# Editing a minibinder against a TIGR02453 family protein

The target is a TIGR02453 family protein from an unclassified Mesorhizobium.

Target sequence, possibly a single domain: MEQGVFFVYIGLDRCFAGVAWWQPGPELLRAMRKAIATKPAEFRGLTGTLKKAGLELDTEGCMKRAPRGFEQVTETDLAQAVRNRHFAVRHTIDPAGIHTSALVDELVDFTLRAKPLLDWGRAIQGKVSAS

Starting binder sequence: MSFGEVVVNIERDRDKLRIRVRARVNVKATIFVNDKEYVSSEIDASSKEFKEFTFDVPEPPPLEVMIMFEFLDSN

Backbone model:
């Protein structure tokens, strides 16, 4: 995927929304990892903003070890971030609320809180596309 | 800068599910039902009307639905 996504998942035992750079292609993923490694203050600014809004980056499916070329990234938060294979935040939805008008406002609020993640990836994606 | 870029309404009517979508930015909307792509459509930011998707709720349960929006506009 070369674009940011917003998604709503409705399943048997849980419902959630997400905003993500989901399964970015190898060039975009490498560029995101490079941005984390070389501009850590900007990345920490992103994660700090997300955390203040009640959002944390998902770590499911991350690599077990540092990606090749990123072994020098040893600070705990940055080392985790470069091992991620996608960059996503999630919002749990009460299944009872799925078919209510309150869902619209809930999802608008979530997407507003998650927008910094989209903006971060768009800046990186724009540089990859230009080269 | 506009926030609240995608509006989603989901209604269940017995054996049918209706999903209505509008977006303030250009998106590609894809609906997956039980991990299979059911339908995909581009939604123009200039449209003021909801785009509607209706499909039968699969039997047997479970029903798992994902609605995914790719933001098509680049900076």
């Amino acid at each position: 995927m070369e674009q940011g996504v917003f998604f709503v998942y409705i399943g048997l035992d849980r419902c959630f929304a997400g905003v993500a750079w989901w399964q970015p292609g190898p060039e975009l993923l490498r560029a995101m990892r490079k941005a984390i490694a070389t501009k850590p203050a900007e990345f920490r600014g992103l994660t700090g903003t997300l955390k203040k809004a009640g959002l944390e980056l998902d770590t499911e499916g991350c690599m077990k070890r540092a990606p090749r070329g990123f072994e020098q990234v040893t600070e705990t938060d940055l080392a985790q971030a470069v091992r991620n294979r996608h960059f996503a935040v999630r919002h749990t939805i009460d299944p009872a609320g799925i078919h209510t008008s309150a869902l619209v406002d809930e999802l608008v609020d979530f997407t507003l809180r998650a927008k910094p993640l989209l903006d971060w990836g768009r800046a990186i994606q724009g540089k990859v596309s230009a080269s | 800068m506009s926030f609240g870029e995608v509006v989603v309404n989901i209604e269940r009517d017995r054996d049918k599910l209706r999903i209505r979508v509008r977006a303030r930015v250009n998106v590609k909307a894809t609906i997956f039902v039980n991990d299979k792509e059911y339908v995909s459509s581009e939604i123009d930011a200039s449209s003021k009307e909801f785009k509607e998707f209706t499909f039968d709720v699969p039997e047997p349960p479970p029903l798992e639905v994902m609605i995914m929006f790719e933001f098509l506009d680049s900076n």

All structures and outcomes here are computed rather than measured, so real binding may differ.

## M1I, M68F and E70Q

This mutant is predicted to be far less able to bind than the starting design, our first baseline. Originally, binder M68 lies against target M1, V5 and F7, binder E70 meets target M1, and the binder's own M1 grazes target K115. The mutant cannot be placed reliably on the target, so no single edit can be blamed. All three are dropped.

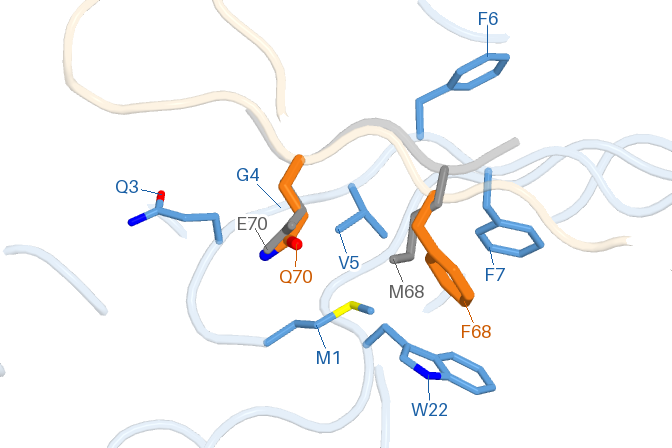
M68F and E70Q near target M1, V5 and F7, with old side chains gray, new ones orange and target residues blue. Only one of the repeated predictions is pictured each time, with dashes for its possible hydrogen bonds; the text counts only contacts that most of the models share.

## E11D

The E11D change increases the binder's predicted affinity. The shorter side chain, in strand 1, keeps its negative charge and still only brushes target H99. Elsewhere, binder I67 gains contact with target V8, while binder V7 eases off target V104. These shifts do not clearly explain the gain. D11 joins the baseline.

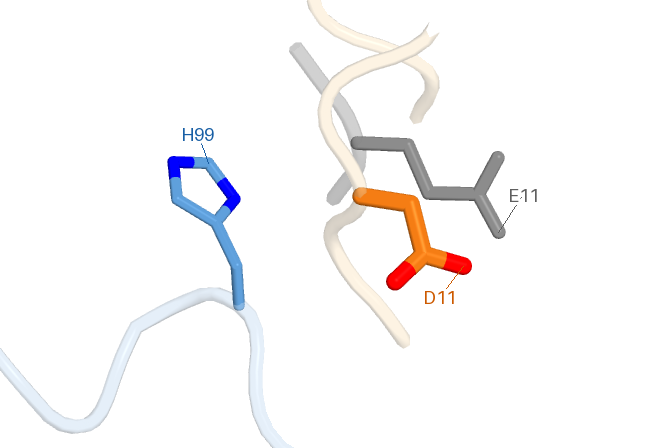
E11D beside target H99.

## V65I

The expected consequence of V65I is weakened binding. Either residue ties binder strand 6 to target I10 through a backbone hydrogen bond, but packing shifts further along: binder F71 gains target G4, while binder I67 and M68 lose target V8 and F7, respectively. Isoleucine may seat the strand less well, and V65 stays.

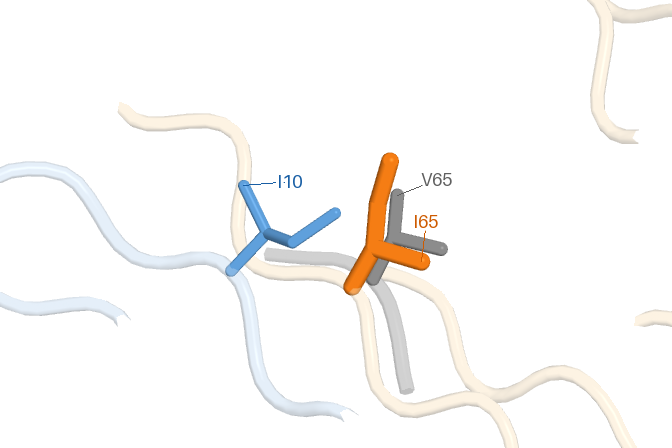
V65I beside target I10.

## F3Y, I10G and F71M

Modelling points to impaired binding for this mutant. Binder Y3 leaves target K115 for G4, V5, F6, T111 and L118, hydrogen bonding to the G4 backbone. But glycine, lacking a side chain, gives up binder I10's hold on target I10, I98 and L103, and the bond to target H99 goes too. Binder M71 trades F71's contacts for a backbone hydrogen bond to target Q3. The losses plausibly outweigh the gains, and the baseline stands.

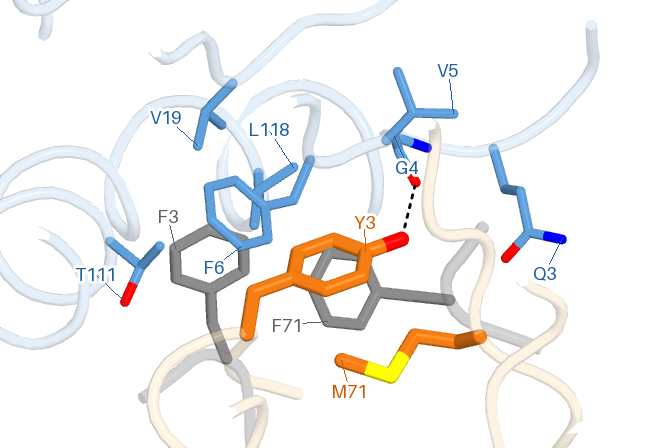
F3Y and F71M among target Q3, G4, V5, F6, T111 and L118.

## S2D and D11A

With S2D and D11A, predicted binding deteriorates sharply. Binder position 2 loses its faint touch on target K115, while A11 skims target H99 much as D11 does. Binder I67 slips off target V8, and binder F71 picks up target G4. Such modest changes leave the large drop unexplained. Neither edit is kept.

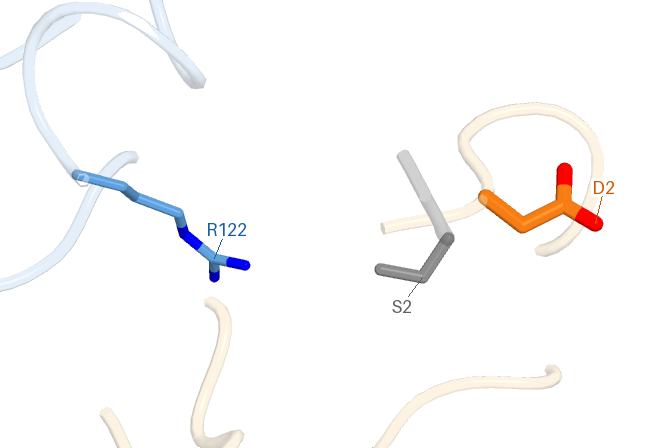
S2D with target R122.

## G4S, V7R and M66L

This mutant is predicted to leave the binder better able to bind. Binder R7 rests on target V108, where valine only grazed V104, perhaps using the long hydrocarbon stem of arginine. Binder L66 keeps target F7 and adds Y9, a reasonable match of leucine to aromatic rings. Binder S4 lightly touches target V108 and T111, and binder M68 loses target F7. The credit cannot be divided, and all three edits enter the baseline.

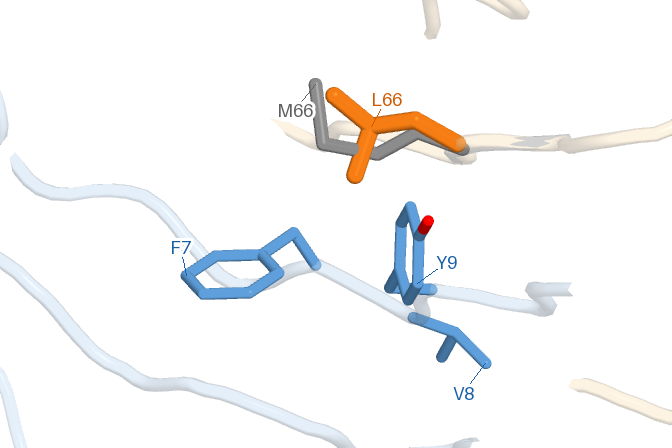
M66L beside target F7, V8 and Y9.

## L63V

The L63V change does little to modelled affinity. Leucine in this binder loop leans on target L12, whereas the shorter valine only skims target I10 and L12. Close packing here seems dispensable, but with no gain, L63 stays.

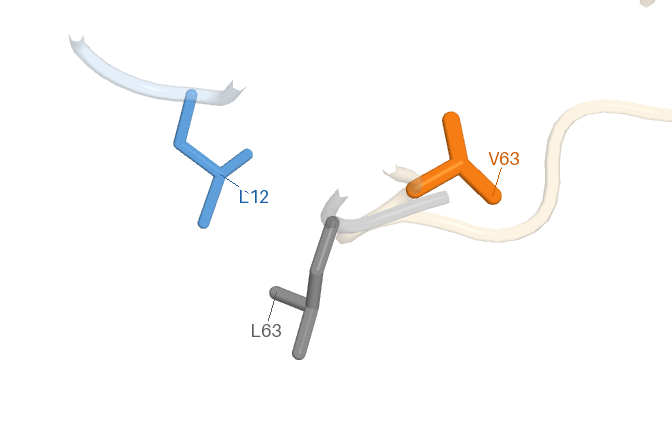
L63V beside target L12.

## F69Y

The predicted consequence of F69Y is weaker binding. Both versions of this strand 6 residue lie against target F6 and hydrogen bond to its backbone, so the contacts show no cause. One possibility is that tyrosine's polar hydroxyl is poorly accommodated in nonpolar surroundings. F69 is retained.

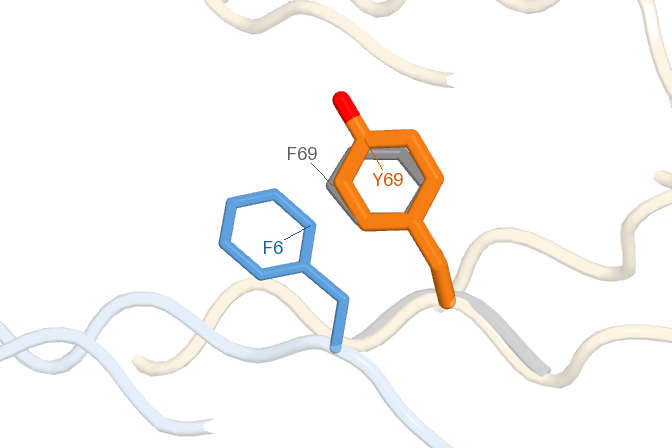
F69Y against target F6.

## D11A

For D11A alone, the model gives essentially unaltered binding. Both side chains make only glancing contact with target H99, suggesting that this baseline does not need a negative charge at binder position 11. It keeps D11.

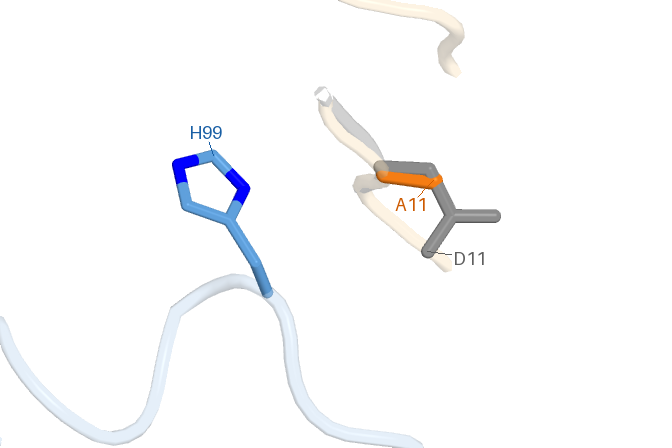
D11A beside target H99.

## V6H, I10M and L63I

Binding is expected to deteriorate greatly for this mutant. Binder H6 still meets target F6, and binder I63 still meets target L12. Binder M10 keeps target I10 and the backbone bond to H99 but loses I98 and L103, while binder R12 comes away from target H99. Flexible methionine may fill this hydrophobic patch less well than branched isoleucine, though the polar histidine could also contribute. The edits are discarded.

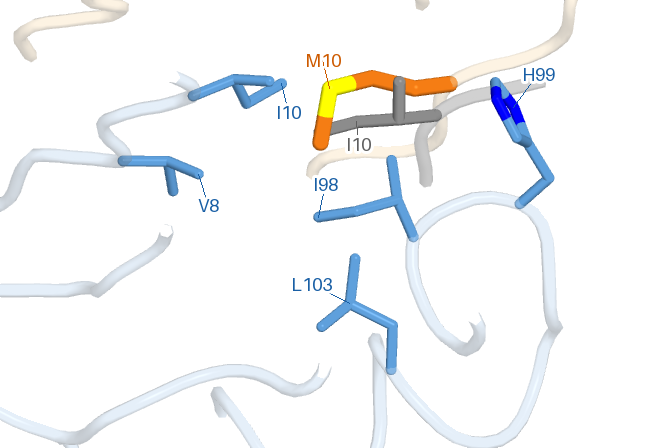
I10M among target V8, I10, I98, H99 and L103.

## V6P

V6P is predicted to leave the binder less able to bind. Contact with target F6 survives, so the cause may lie in the binder's backbone: proline restricts its shape and lacks the amide hydrogen used in strand pairing, which could distort strand 1. Valine stays.

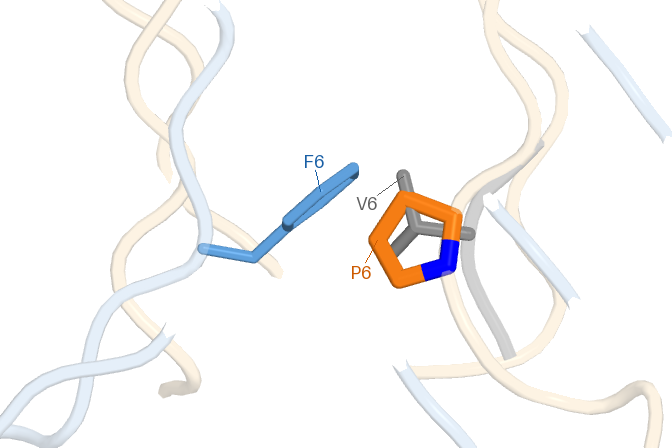
V6P beside target F6.

## V65M and F71L

Together, these edits increase computed affinity. Binder M65 preserves the backbone bond to target I10. Binder L71 gives up F71's bond to target G4 and its close packing on V5, F6 and L118. Meanwhile binder F3 gains target G4 and V5, binder S2 settles against target K115, and binder V6 loses target F6.

The smaller leucine may make room for binder F3, though neither edit is tested alone. Both are carried forward.

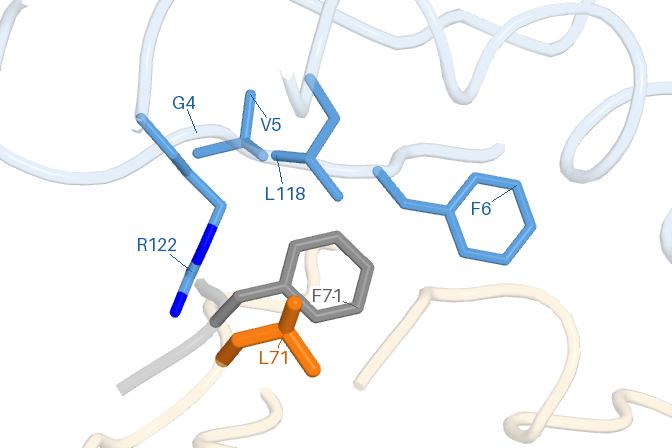
F71L near target G4, V5, F6, L118 and R122.

## L63Y

The expected result of L63Y is preserved binding. Tyrosine exchanges leucine's snug contact with target L12 for light touches on target I10, G11 and L12. The larger ring brings no apparent advantage, so L63 remains.

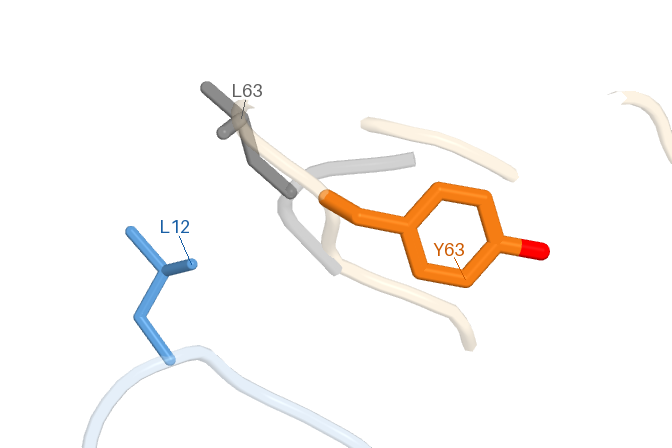
L63Y beside target L12.

## V8L and S47N

Modelled binding is about the same for this pair. Binder L8 keeps target L107 and also reaches target V8, while binder position 47 has no consistent contact either way. An added hydrophobic contact need not improve a design, and neither edit is adopted.

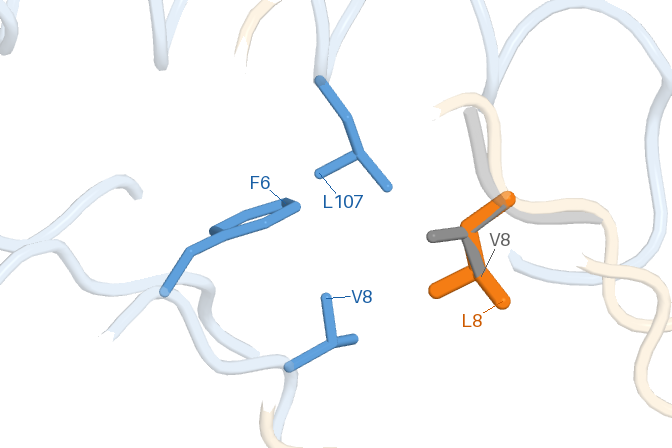
Binder V8L among target F6, V8 and L107.

## S2D

With S2D alone, predicted binding persists largely unchanged. Aspartate sits against target K115 as serine does, with no evident benefit from the opposite charges, and binder I10 loses target I98. S2 stays.

S2D and D11A are thus each tolerated on later baselines. Their earlier joint setback could reflect either the combination or the surrounding sequence.

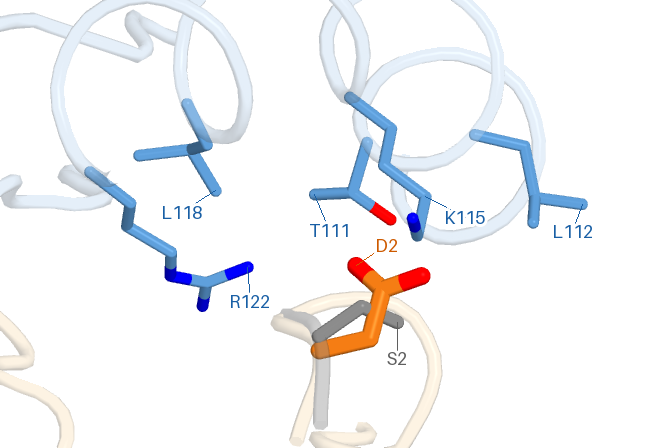
S2D near target T111, L112, K115, L118 and R122.

## F3Y

The F3Y change does not appreciably alter predicted affinity. Binder F3 already nestles among target G4, V5, F6, T111 and L118. Tyrosine does likewise and adds a hydrogen bond to the target G4 backbone, which may merely repay the cost of stripping water from its hydroxyl. The baseline keeps F3.

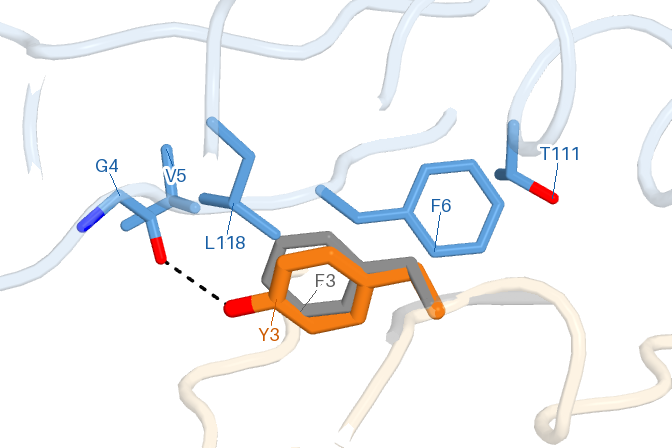
F3Y among target G4, V5, F6, T111 and L118.

## V27I

V27I is expected to leave the binder about as able to bind as before. Neither residue at this strand 3 position makes lasting contact with the target, which fits the neutral result. The edit is not kept.

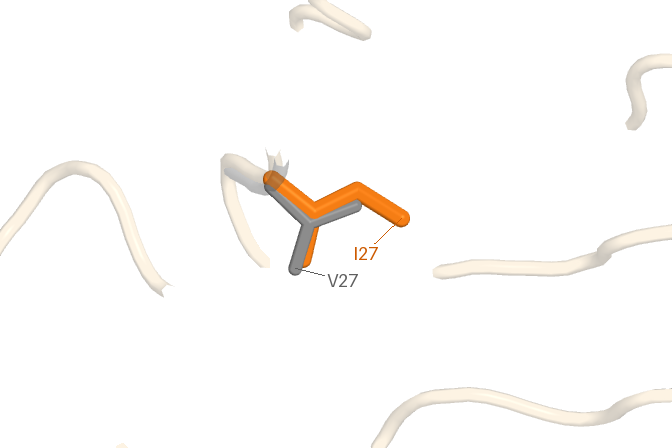
V27I, with no target residue close enough to draw.

## L63V with M65 and L71 in place

On this baseline, the modelled consequence of L63V is again preserved binding. This time valine rests on target L12 just as leucine does, further suggesting a tolerant position. The baseline is unchanged.

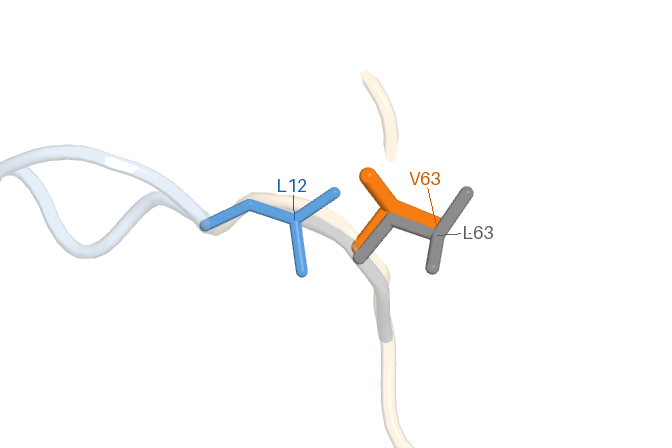
L63V next to target L12.

## The resulting design and what the target wants

The best design overall is the one reached with V65M and F71L, which also carries G4S, V7R, E11D and M66L. It is predicted to bind far better than the starting design, with a confidently modelled interface.

Final binder sequence: MSFSEVRVNIDRDRDKLRIRVRARVNVKATIFVNDKEYVSSEIDASSKEFKEFTFDVPEPPPLEMLIMFELLDSN

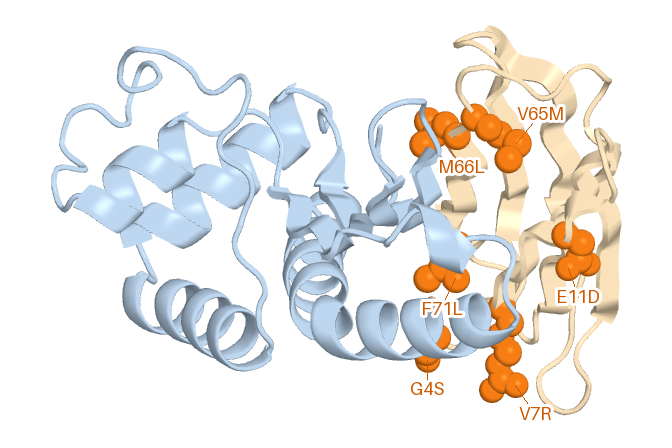
The final complex, with the target pale blue, the binder pale orange and side chains that differ from the start as orange spheres.

The predictions favor a binder that pairs a strand with the target's, with binder M65, I67 and F69 bonding backbone to backbone with target I10, V8 and F6. Nonpolar side chains cover this seam: binder L66 on target F7 and Y9, binder M68 on target M1, V5 and F7, and binder F69 on target F6. Binder E64 adds a hydrogen bond to target Y9.

Beside that strand, they favor an aromatic ring at binder position 3, between target F6, T111 and L118, and isoleucine at binder position 10, against target I10, I98 and L103. Binder R7 along target V104 and V108 and the smaller L71 also belong to the favored design, though each arrives with other edits. Binder position 63 accepts leucine, valine or tyrosine.

The predictions argue against proline at binder position 6, isoleucine at 65 and tyrosine at 69. Less directly, since other edits accompany them, they also discourage replacing binder I10 or combining M68F with E70Q.